User: The target is a bacterial ParE-like toxin domain-containing protein, with this sequence: MTSDTTREFRRRLAALSPDVRAYARRAYARWMRDPWHPSLQFKTIHQTLPIYSVRIGLHWRAIGVKRDDMIVWFWIGSHKHYDQKVEQLRRTQ

The starting design is a 71-residue minibinder: QSSSKKSLKKLLRIVDFVFERHKPYRKLGYNVGYYIMMYLFNGGSGPPDAEAAALVAEEDAEEEAEEAALE

This is the structural model for those sequences.
């Protein structure tokens, strides 16, 4: 499985501390080798769209959209902000 | 208002744009997304990798223009 990124993801990643970027690099390396490794918690987070999340260390998450055999990552942030983002993505009006 | 629904539609359009941008290279076996990701993990703006920095800047500008067109 391969990946790509949006500008939003790249901006968010660049704003994180070097330690968090290192956590993200290790999670990404593991995800490429075995995306279904239990520690990654790689899973859908939307009931109808192929939107997935992955765990990065203890306190961080990334979110992407699956297209064919790849993920396009569009968001990365703390677990607290992740809960808010997931609710935003699921909400209809 | 349905701002979340409009935001989601815009997100999916941007994802499609990004996906299509590198598709020809993926068909040739080049993993441009991996190349960019490795650059970003090293701090994003490192002077020693001018080619990666220029590519990211160009792709950021392309996406910003696409986002504006979708507003």
């Amino acid at each position: 499985m391969t990946s790509d990124t949006t500008r939003e993801f790249r901006r968010r990643l660049a704003a994180l501390s070097p330690d968090v970027r290192a956590y993200a690099r290790r999670a990404y390396a593991r995800w490429m080798r075995d995306p279904w490794h239990p520690s990654l918690q790689f899973k859908t987070i939307h009931q109808t769209l192929p939107i997935y999340s992955v765990r990065i260390g203890l306190h961080w998450r990334a979110i992407g959209v699956k297209r064919d055999d790849m993920i396009v990552w569009f968001w990365i942030g703390s677990h607290k902000h992740y809960d808010q983002k997931v609710e935003q993505l699921r909400r209809t009006q | 208002q349905s701002s979340s629904k409009k935001s989601l539609k815009k997100l999916l359009r941007i994802v499609d744009f990004v996906f299509e941008r590198h598709k020809p290279y993926r068909k040739l076996g080049y993993n441009v997304g991996y190349y960019i990701m490795m650059y970003l993990f090293n701090g994003g703006s490192g002077p020693p990798d001018a080619e990666a920095a220029a590519l990211v800047a160009e792709e950021d500008a392309e996406e910003e223009a696409e986002e504006a067109a979708l507003e």

Where do they meet?

Reply: The binder uses three helices. Helix 1 lays Leu11, Leu12, Val15, Val18 and Phe19 across target strands carrying Val65, Met70, Val72 and Phe74. Helix 2 covers the target's Phe9, Leu13, Ala24, Arg25 and Tyr28. Helix 3 presents acidic side chains to the target's Arg7 and Arg10. Every structure here, and every gain, loss or tie, is a computed estimate rather than a measurement.

User: Taking that design as the parent, what happens with the binder mutations Ser7 to Glu and His22 to Arg, both in helix 1?

Reply: The design scores level with the parent and is set aside. Ser7 has no steady partner, whereas Glu7 hydrogen-bonds to the target's Gln88. Arg22 replaces histidine's hydrogen bond to the target's Asp4 with a salt bridge. The chemistry looks complementary, but together these exposed polar contacts bring no net gain.

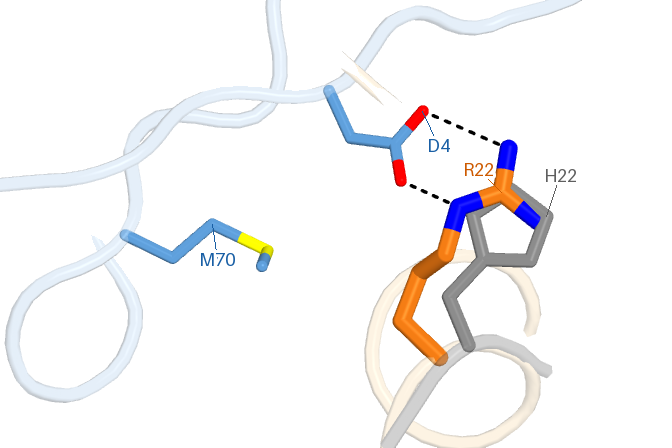
His22 to Arg near the target's Asp4 and Met70, with the old side chain gray, the new one orange and target residues blue. These views use one predicted model apiece and draw its polar contacts as dashes; a bond that most other predictions lack is treated as absent in the text.

User: What about Tyr34 to His, in helix 2?

Reply: It scores below the parent. Tyr34 rests against the target's Tyr28 and Met32. Histidine keeps both neighbors and adds a hydrogen bond to Tyr28, but its smaller, more polar ring probably covers this hydrophobic patch less well.

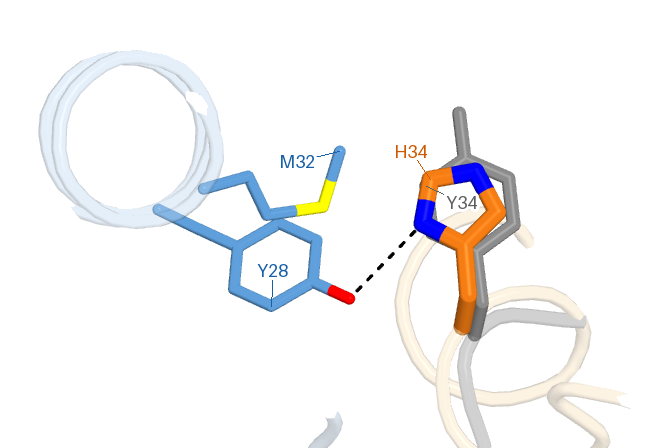
Tyr34 to His beside the target's Tyr28 and Met32.

User: And Glu59 to Leu, in helix 3?

Reply: This one ties, so the parent stays. Either side chain only grazes the target's Arg10. Elsewhere, the binder's Arg26 gains a salt bridge to target Asp4 and its Asn42 a hydrogen bond to target Arg25, without moving the outcome.

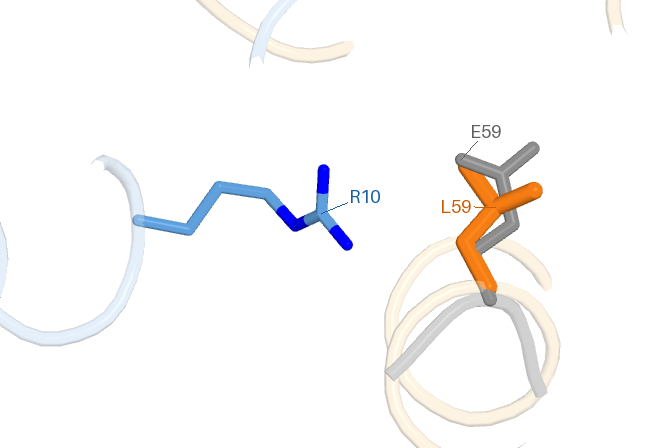
Glu59 to Leu near the target's Arg10.

User: How does His22 to Arg fare with Phe41 to Leu, in helix 2?

Reply: The design scores far above the parent and takes its place. Arg22 again forms a salt bridge with the target's Asp4. Leu41 fills phenylalanine's site among the target's Leu13, Ala24, Arg25 and Tyr28, and its backbone now hydrogen-bonds to Arg25. A smaller hydrophobic side chain may let the helix settle better, though this pair alone cannot apportion the credit.

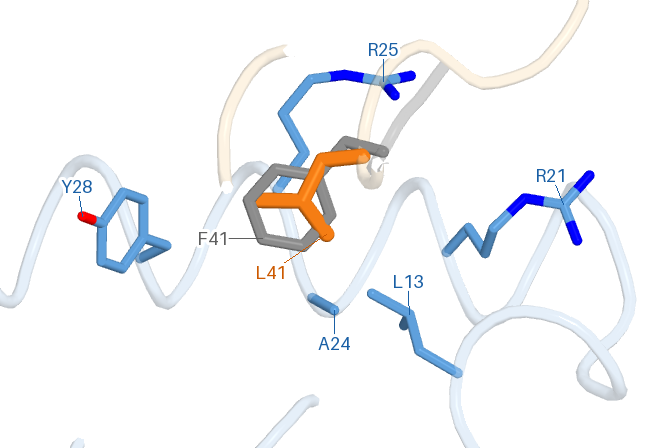
Phe41 to Leu among the target's Leu13, Arg21, Ala24, Arg25 and Tyr28.

User: What does Val32 to Ser do in helix 2?

Reply: It scores far below the new parent. Neither residue has a steady target contact, and a new salt bridge from binder Glu59 to target Arg10 does not explain a drop. Valine may support the binder's own fold in a way that small, polar serine cannot.

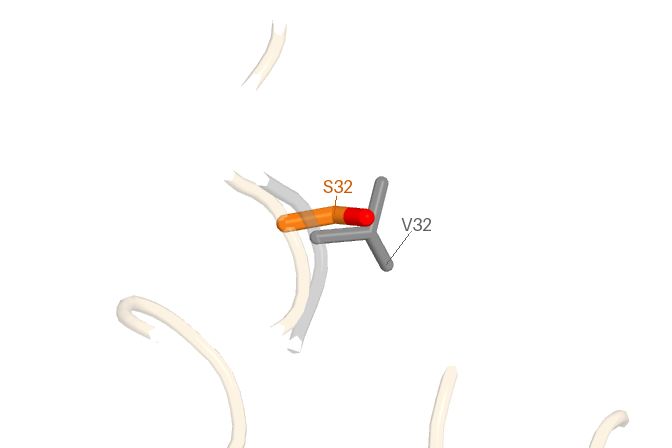
Val32 to Ser, with no target residue close enough to draw.

User: How about Arg26 to His, in helix 1?

Reply: The result is far below the parent. Arg26 lies against the target's Met70 in the starting design, and shorter histidine may lack that reach. The mutant cannot be placed reliably on the target, however, so the cause is uncertain.

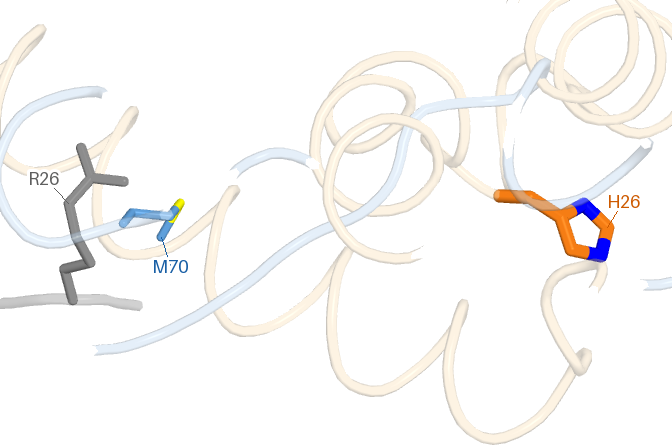
Arg26 to His near the target's Met70, overlaid on the parent's pose.

User: What comes of Lys5 to Leu in helix 1, with Glu63 to Gly in helix 3?

Reply: Together they score far below the parent. Position 5 only skims the target's C-terminal end either way. Glu63, however, lies against the target's Thr6 and Arg7, hydrogen-bonds to the Arg7 backbone and forms a salt bridge with Arg10. Glycine gives up nearly all of this and tends to destabilize helices, making it the likelier cause, though it is not tested alone.

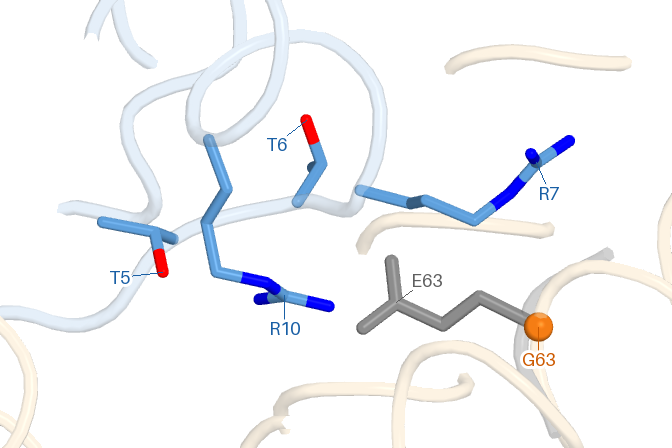
Glu63 to Gly beside the target's Thr5, Thr6, Arg7 and Arg10.

User: And Ser4 to Asn, near the start of helix 1?

Reply: That also scores far below the parent. Ser4 just brushes the target's Gln88, while Asn4 settles against Thr92. Farther off, the binder's Leu40 loses touch with target Leu13. These small shifts do not readily account for so large a fall.

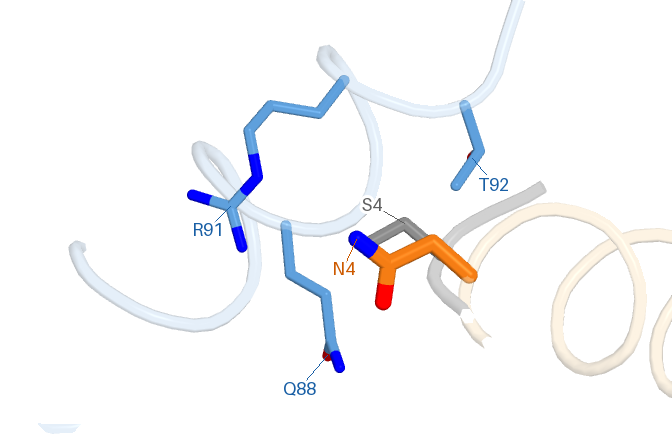
Ser4 to Asn near the target's Gln88, Arg91 and Thr92.

User: What about Phe19 to Tyr in helix 1, with Leu40 to Arg in helix 2?

Reply: The pair lands far below the parent. Tyr19 retains phenylalanine's contacts with the target's Arg67, Asp68 and Met70, adding a hydrogen bond to Asp68. Leu40 touches the target's Arg10 and Leu13, but Arg40 keeps only Arg10. Losing a hydrophobic contact while placing a positive charge beside another is a plausible cause, although tyrosine may contribute.

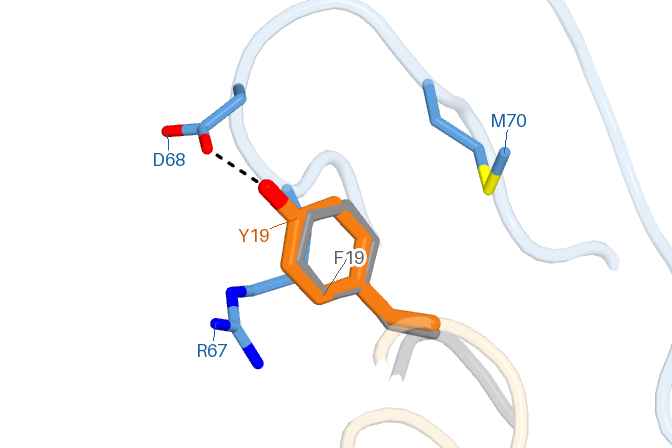
Phe19 to Tyr beside the target's Arg67, Asp68 and Met70.

User: How do Arg22 to Asn and Met37 to Phe, in helix 2, do together?

Reply: They score about the same as the parent, which stays. Asn22 trades the salt bridge to the target's Asp4 for a hydrogen bond and touches Met70. Phe37 keeps methionine's contacts with the target's Thr5, Phe9 and Tyr28 and also reaches Leu13 and Trp73, while the binder's Leu40 loses Leu13. Both mutations may be tolerated, or a gain may cancel a loss.

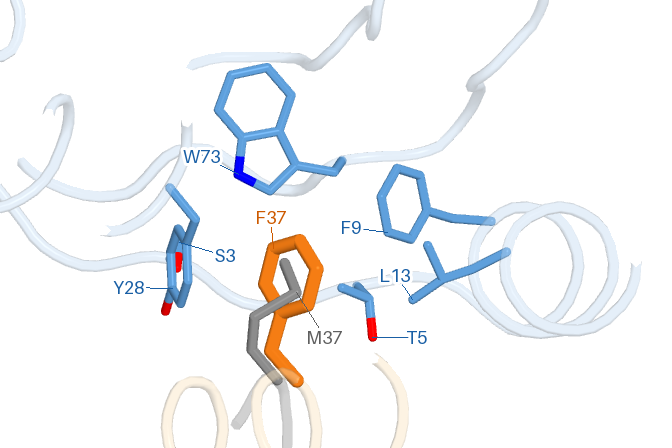
Met37 to Phe among the target's Ser3, Thr5, Phe9, Leu13, Tyr28 and Trp73.

User: What is the effect of Glu20 to Arg, in helix 1?

Reply: The design scores far below the parent. Glu20 forms a salt bridge with the target's Arg67, and reversing its charge would turn attraction into repulsion. That remains an inference, since the mutant has no dependable bound arrangement.

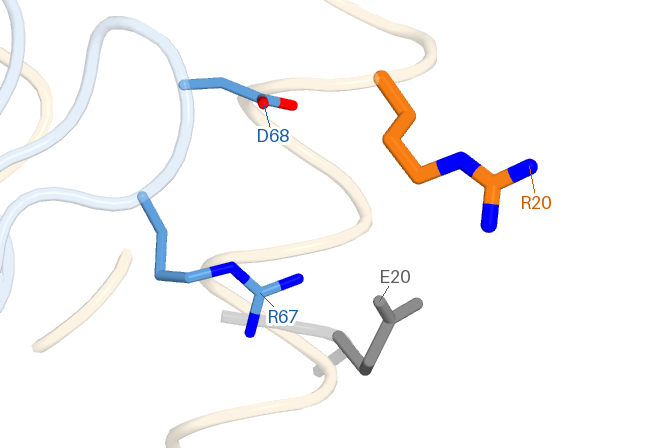
Glu20 to Arg near the target's Arg67 and Asp68, overlaid on the parent's pose.

User: What if Leu41 goes back to Phe?

Reply: It scores below the parent. Phenylalanine touches the same target residues, Leu13, Ala24, Arg25 and Tyr28, but the backbone hydrogen bond to Arg25 disappears. Because Arg22 is unchanged, this comparison shows that leucine itself contributes to the earlier gain, perhaps through a better fit.

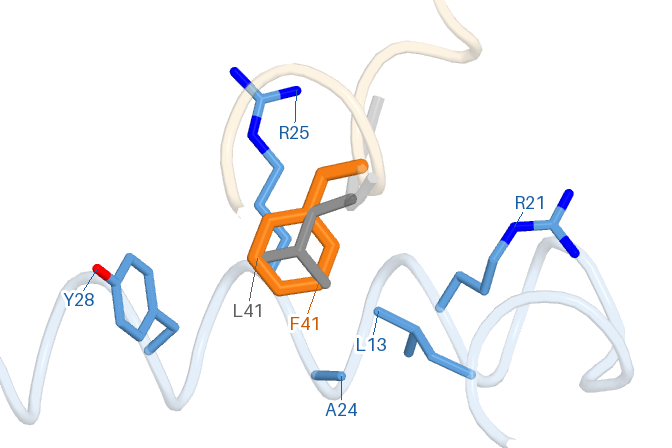
Leu41 to Phe among the target's Leu13, Arg21, Ala24, Arg25 and Tyr28.

User: And Gly33 to Gln with Leu41 to Asp, both in helix 2?

Reply: This design falls far below the parent. Gly33 hardly meets the target, while Gln33 leans on its Tyr28. Asp41 abandons leucine's site, keeping only a faint contact with target Arg25. The binder shifts, with its Tyr34 losing target Tyr28 and its Met37 losing target Phe9. A charge probably suits that hydrophobic site poorly, but added bulk at position 33 could also displace the helix.

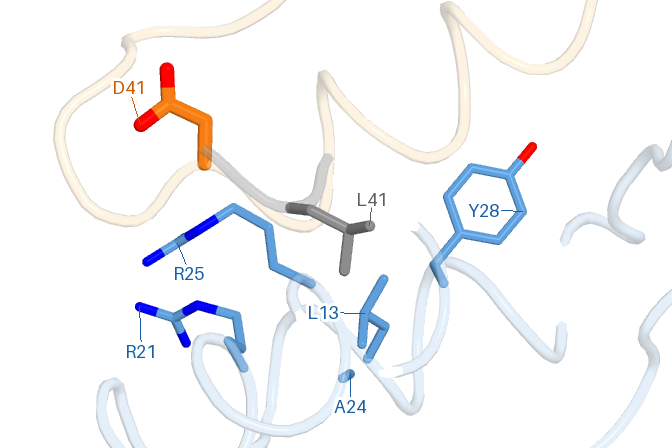
Leu41 to Asp near the target's Leu13, Arg21, Ala24, Arg25 and Tyr28.

User: How does Leu41 to His compare?

Reply: It scores far below the parent. No trustworthy placement emerges, so leucine's contacts cannot be compared with new ones. Since phenylalanine costs less here, histidine's polarity seems a greater problem than having a ring, consistent with the aspartate design.

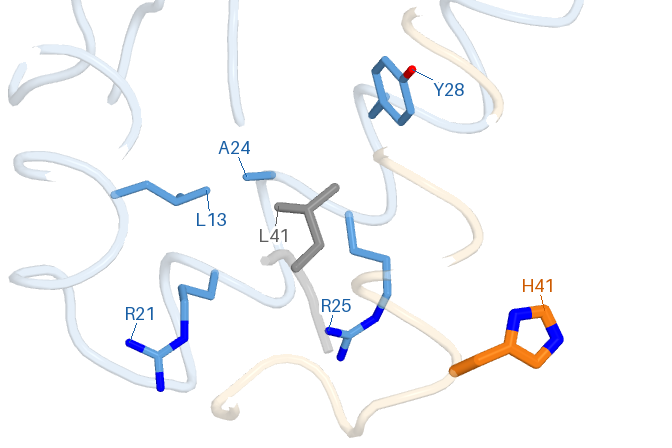
Leu41 to His, overlaid on the parent's pose among the target's Leu13, Arg21, Ala24, Arg25 and Tyr28.

User: What about Leu8 to Thr with Arg22 to Lys, both in helix 1?

Reply: The combination scores far below the parent. Leu8 sits against the target's Leu49 and Thr92, and Arg22 pairs with its Asp4, but where the mutant sits is unclear. Lysine keeps the charge, while threonine is shorter, more polar and less suited to a helix. That points toward position 8 without isolating it.

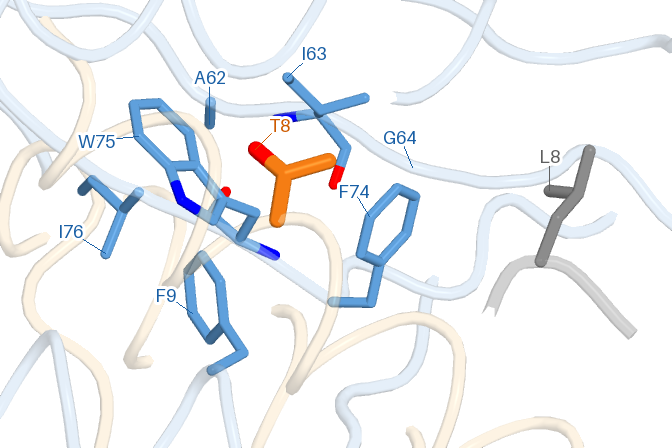
Leu8 to Thr, overlaid on the parent's pose, with target residues including Phe9, Ile63, Phe74, Trp75 and Ile76.

User: What does Glu59 to Leu do on the current parent?

Reply: It scores above the parent and is carried forward. Both residues still only graze the target's Arg10, and the binder's Arg22 replaces its Arg21 as the like charge near that residue. The contacts do not explain the gain. Leucine might steady helix 3, but the same mutation ties on the starting design, so any benefit seems to depend on the surrounding sequence.

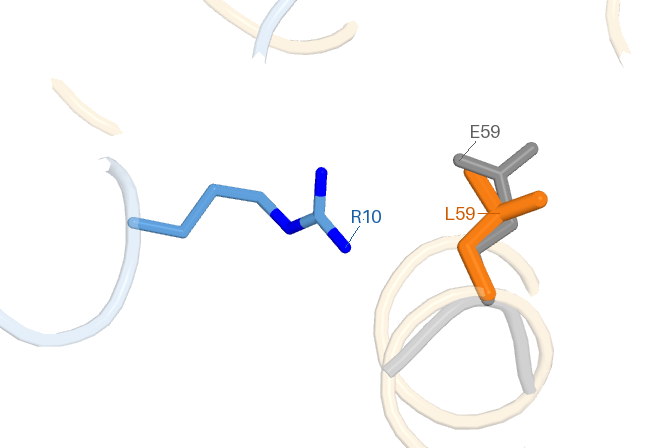
Glu59 to Leu beside the target's Arg10.

User: And Phe17 to Pro, in helix 1?

Reply: The design scores far below this parent. Neither residue steadily touches the target, but proline lacks the backbone NH that a helix needs and probably distorts it. Neighboring contacts rearrange: the binder's Leu12 loses target Val65, its Val18 loses target Thr6, and its Phe19 moves from target Asp68 toward Val65 and Val72.

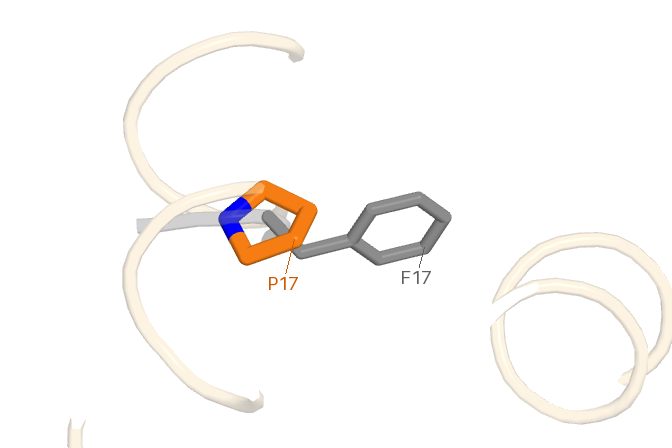
Phe17 to Pro, with no target residue close enough to draw.

User: How does Ser4 to Glu fare?

Reply: It scores level with the parent and is not kept. Ser4 lightly brushes the target's Arg91 and Thr92 in this parent, and Glu4 makes a salt bridge with Arg91. Such an exposed pair may gain little over contact with water. The tie also suggests that size alone does not explain asparagine's drop.

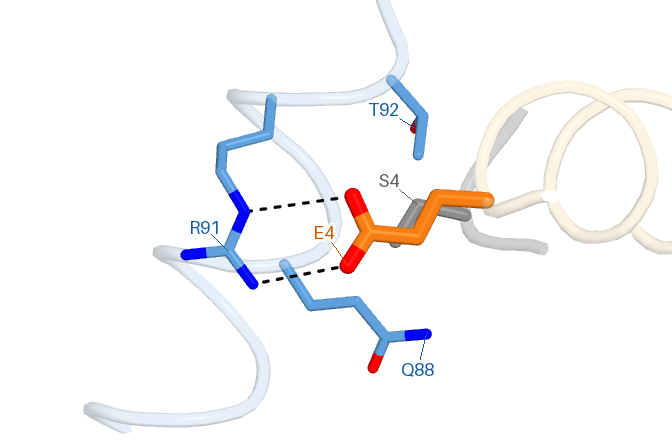
Ser4 to Glu near the target's Gln88, Arg91 and Thr92.

User: Which design is best overall?

Reply: The one carrying His22 to Arg, Phe41 to Leu and Glu59 to Leu scores far above the start, with a confidently predicted interface. Its sequence is: QSSSKKSLKKLLRIVDFVFERRKPYRKLGYNVGYYIMMYLLNGGSGPPDAEAAALVAELDAEEEAEEAALE

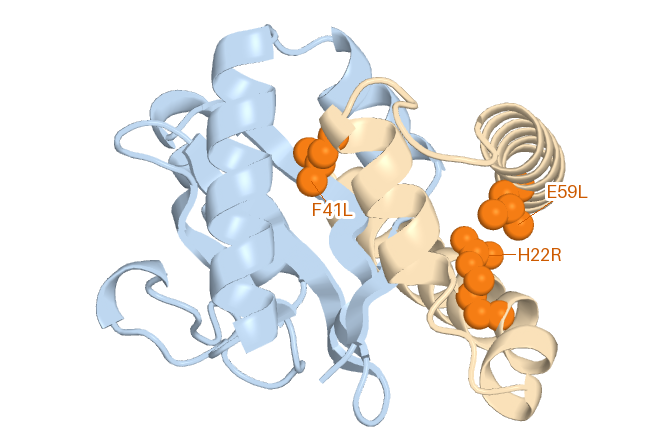
The final complex, with the target pale blue, the binder pale orange and side chains that differ from the start as orange spheres.

User: What does this target want from a binder?

Reply: The predictions favor hydrophobic coverage of two patches. On the target's Leu13, Ala24, Arg25 and Tyr28, the clearest preference is for leucine at binder position 41, with Tyr34, Met37 and Leu40 covering adjoining surface. Binder Leu8, Leu11, Leu12, Val15, Val18 and Phe19 cover the other patch, around the target's Leu49, Val65, Met70, Val72 and Phe74, although none is tested alone.

Around these patches, the modelled interface matches charges. Binder Asp16 and Glu20 face the target's Arg67, while binder Asp60, Glu63, Glu64 and Glu67 meet its Arg7 and Arg10. Binder Arg22 pairs with target Asp4, though that salt bridge may not be essential. Leucine at position 59 helps only in the later background.

The predictions disfavor polar residues at binder position 41, histidine at 26 or 34, asparagine at 4, and positive charge facing the target's arginines. They also favor keeping Val32 and avoiding proline within helix 1, even where the side chain has no steady target contact. An extra hydrogen bond or salt bridge at the rim is not, by itself, a reason to expect tighter binding.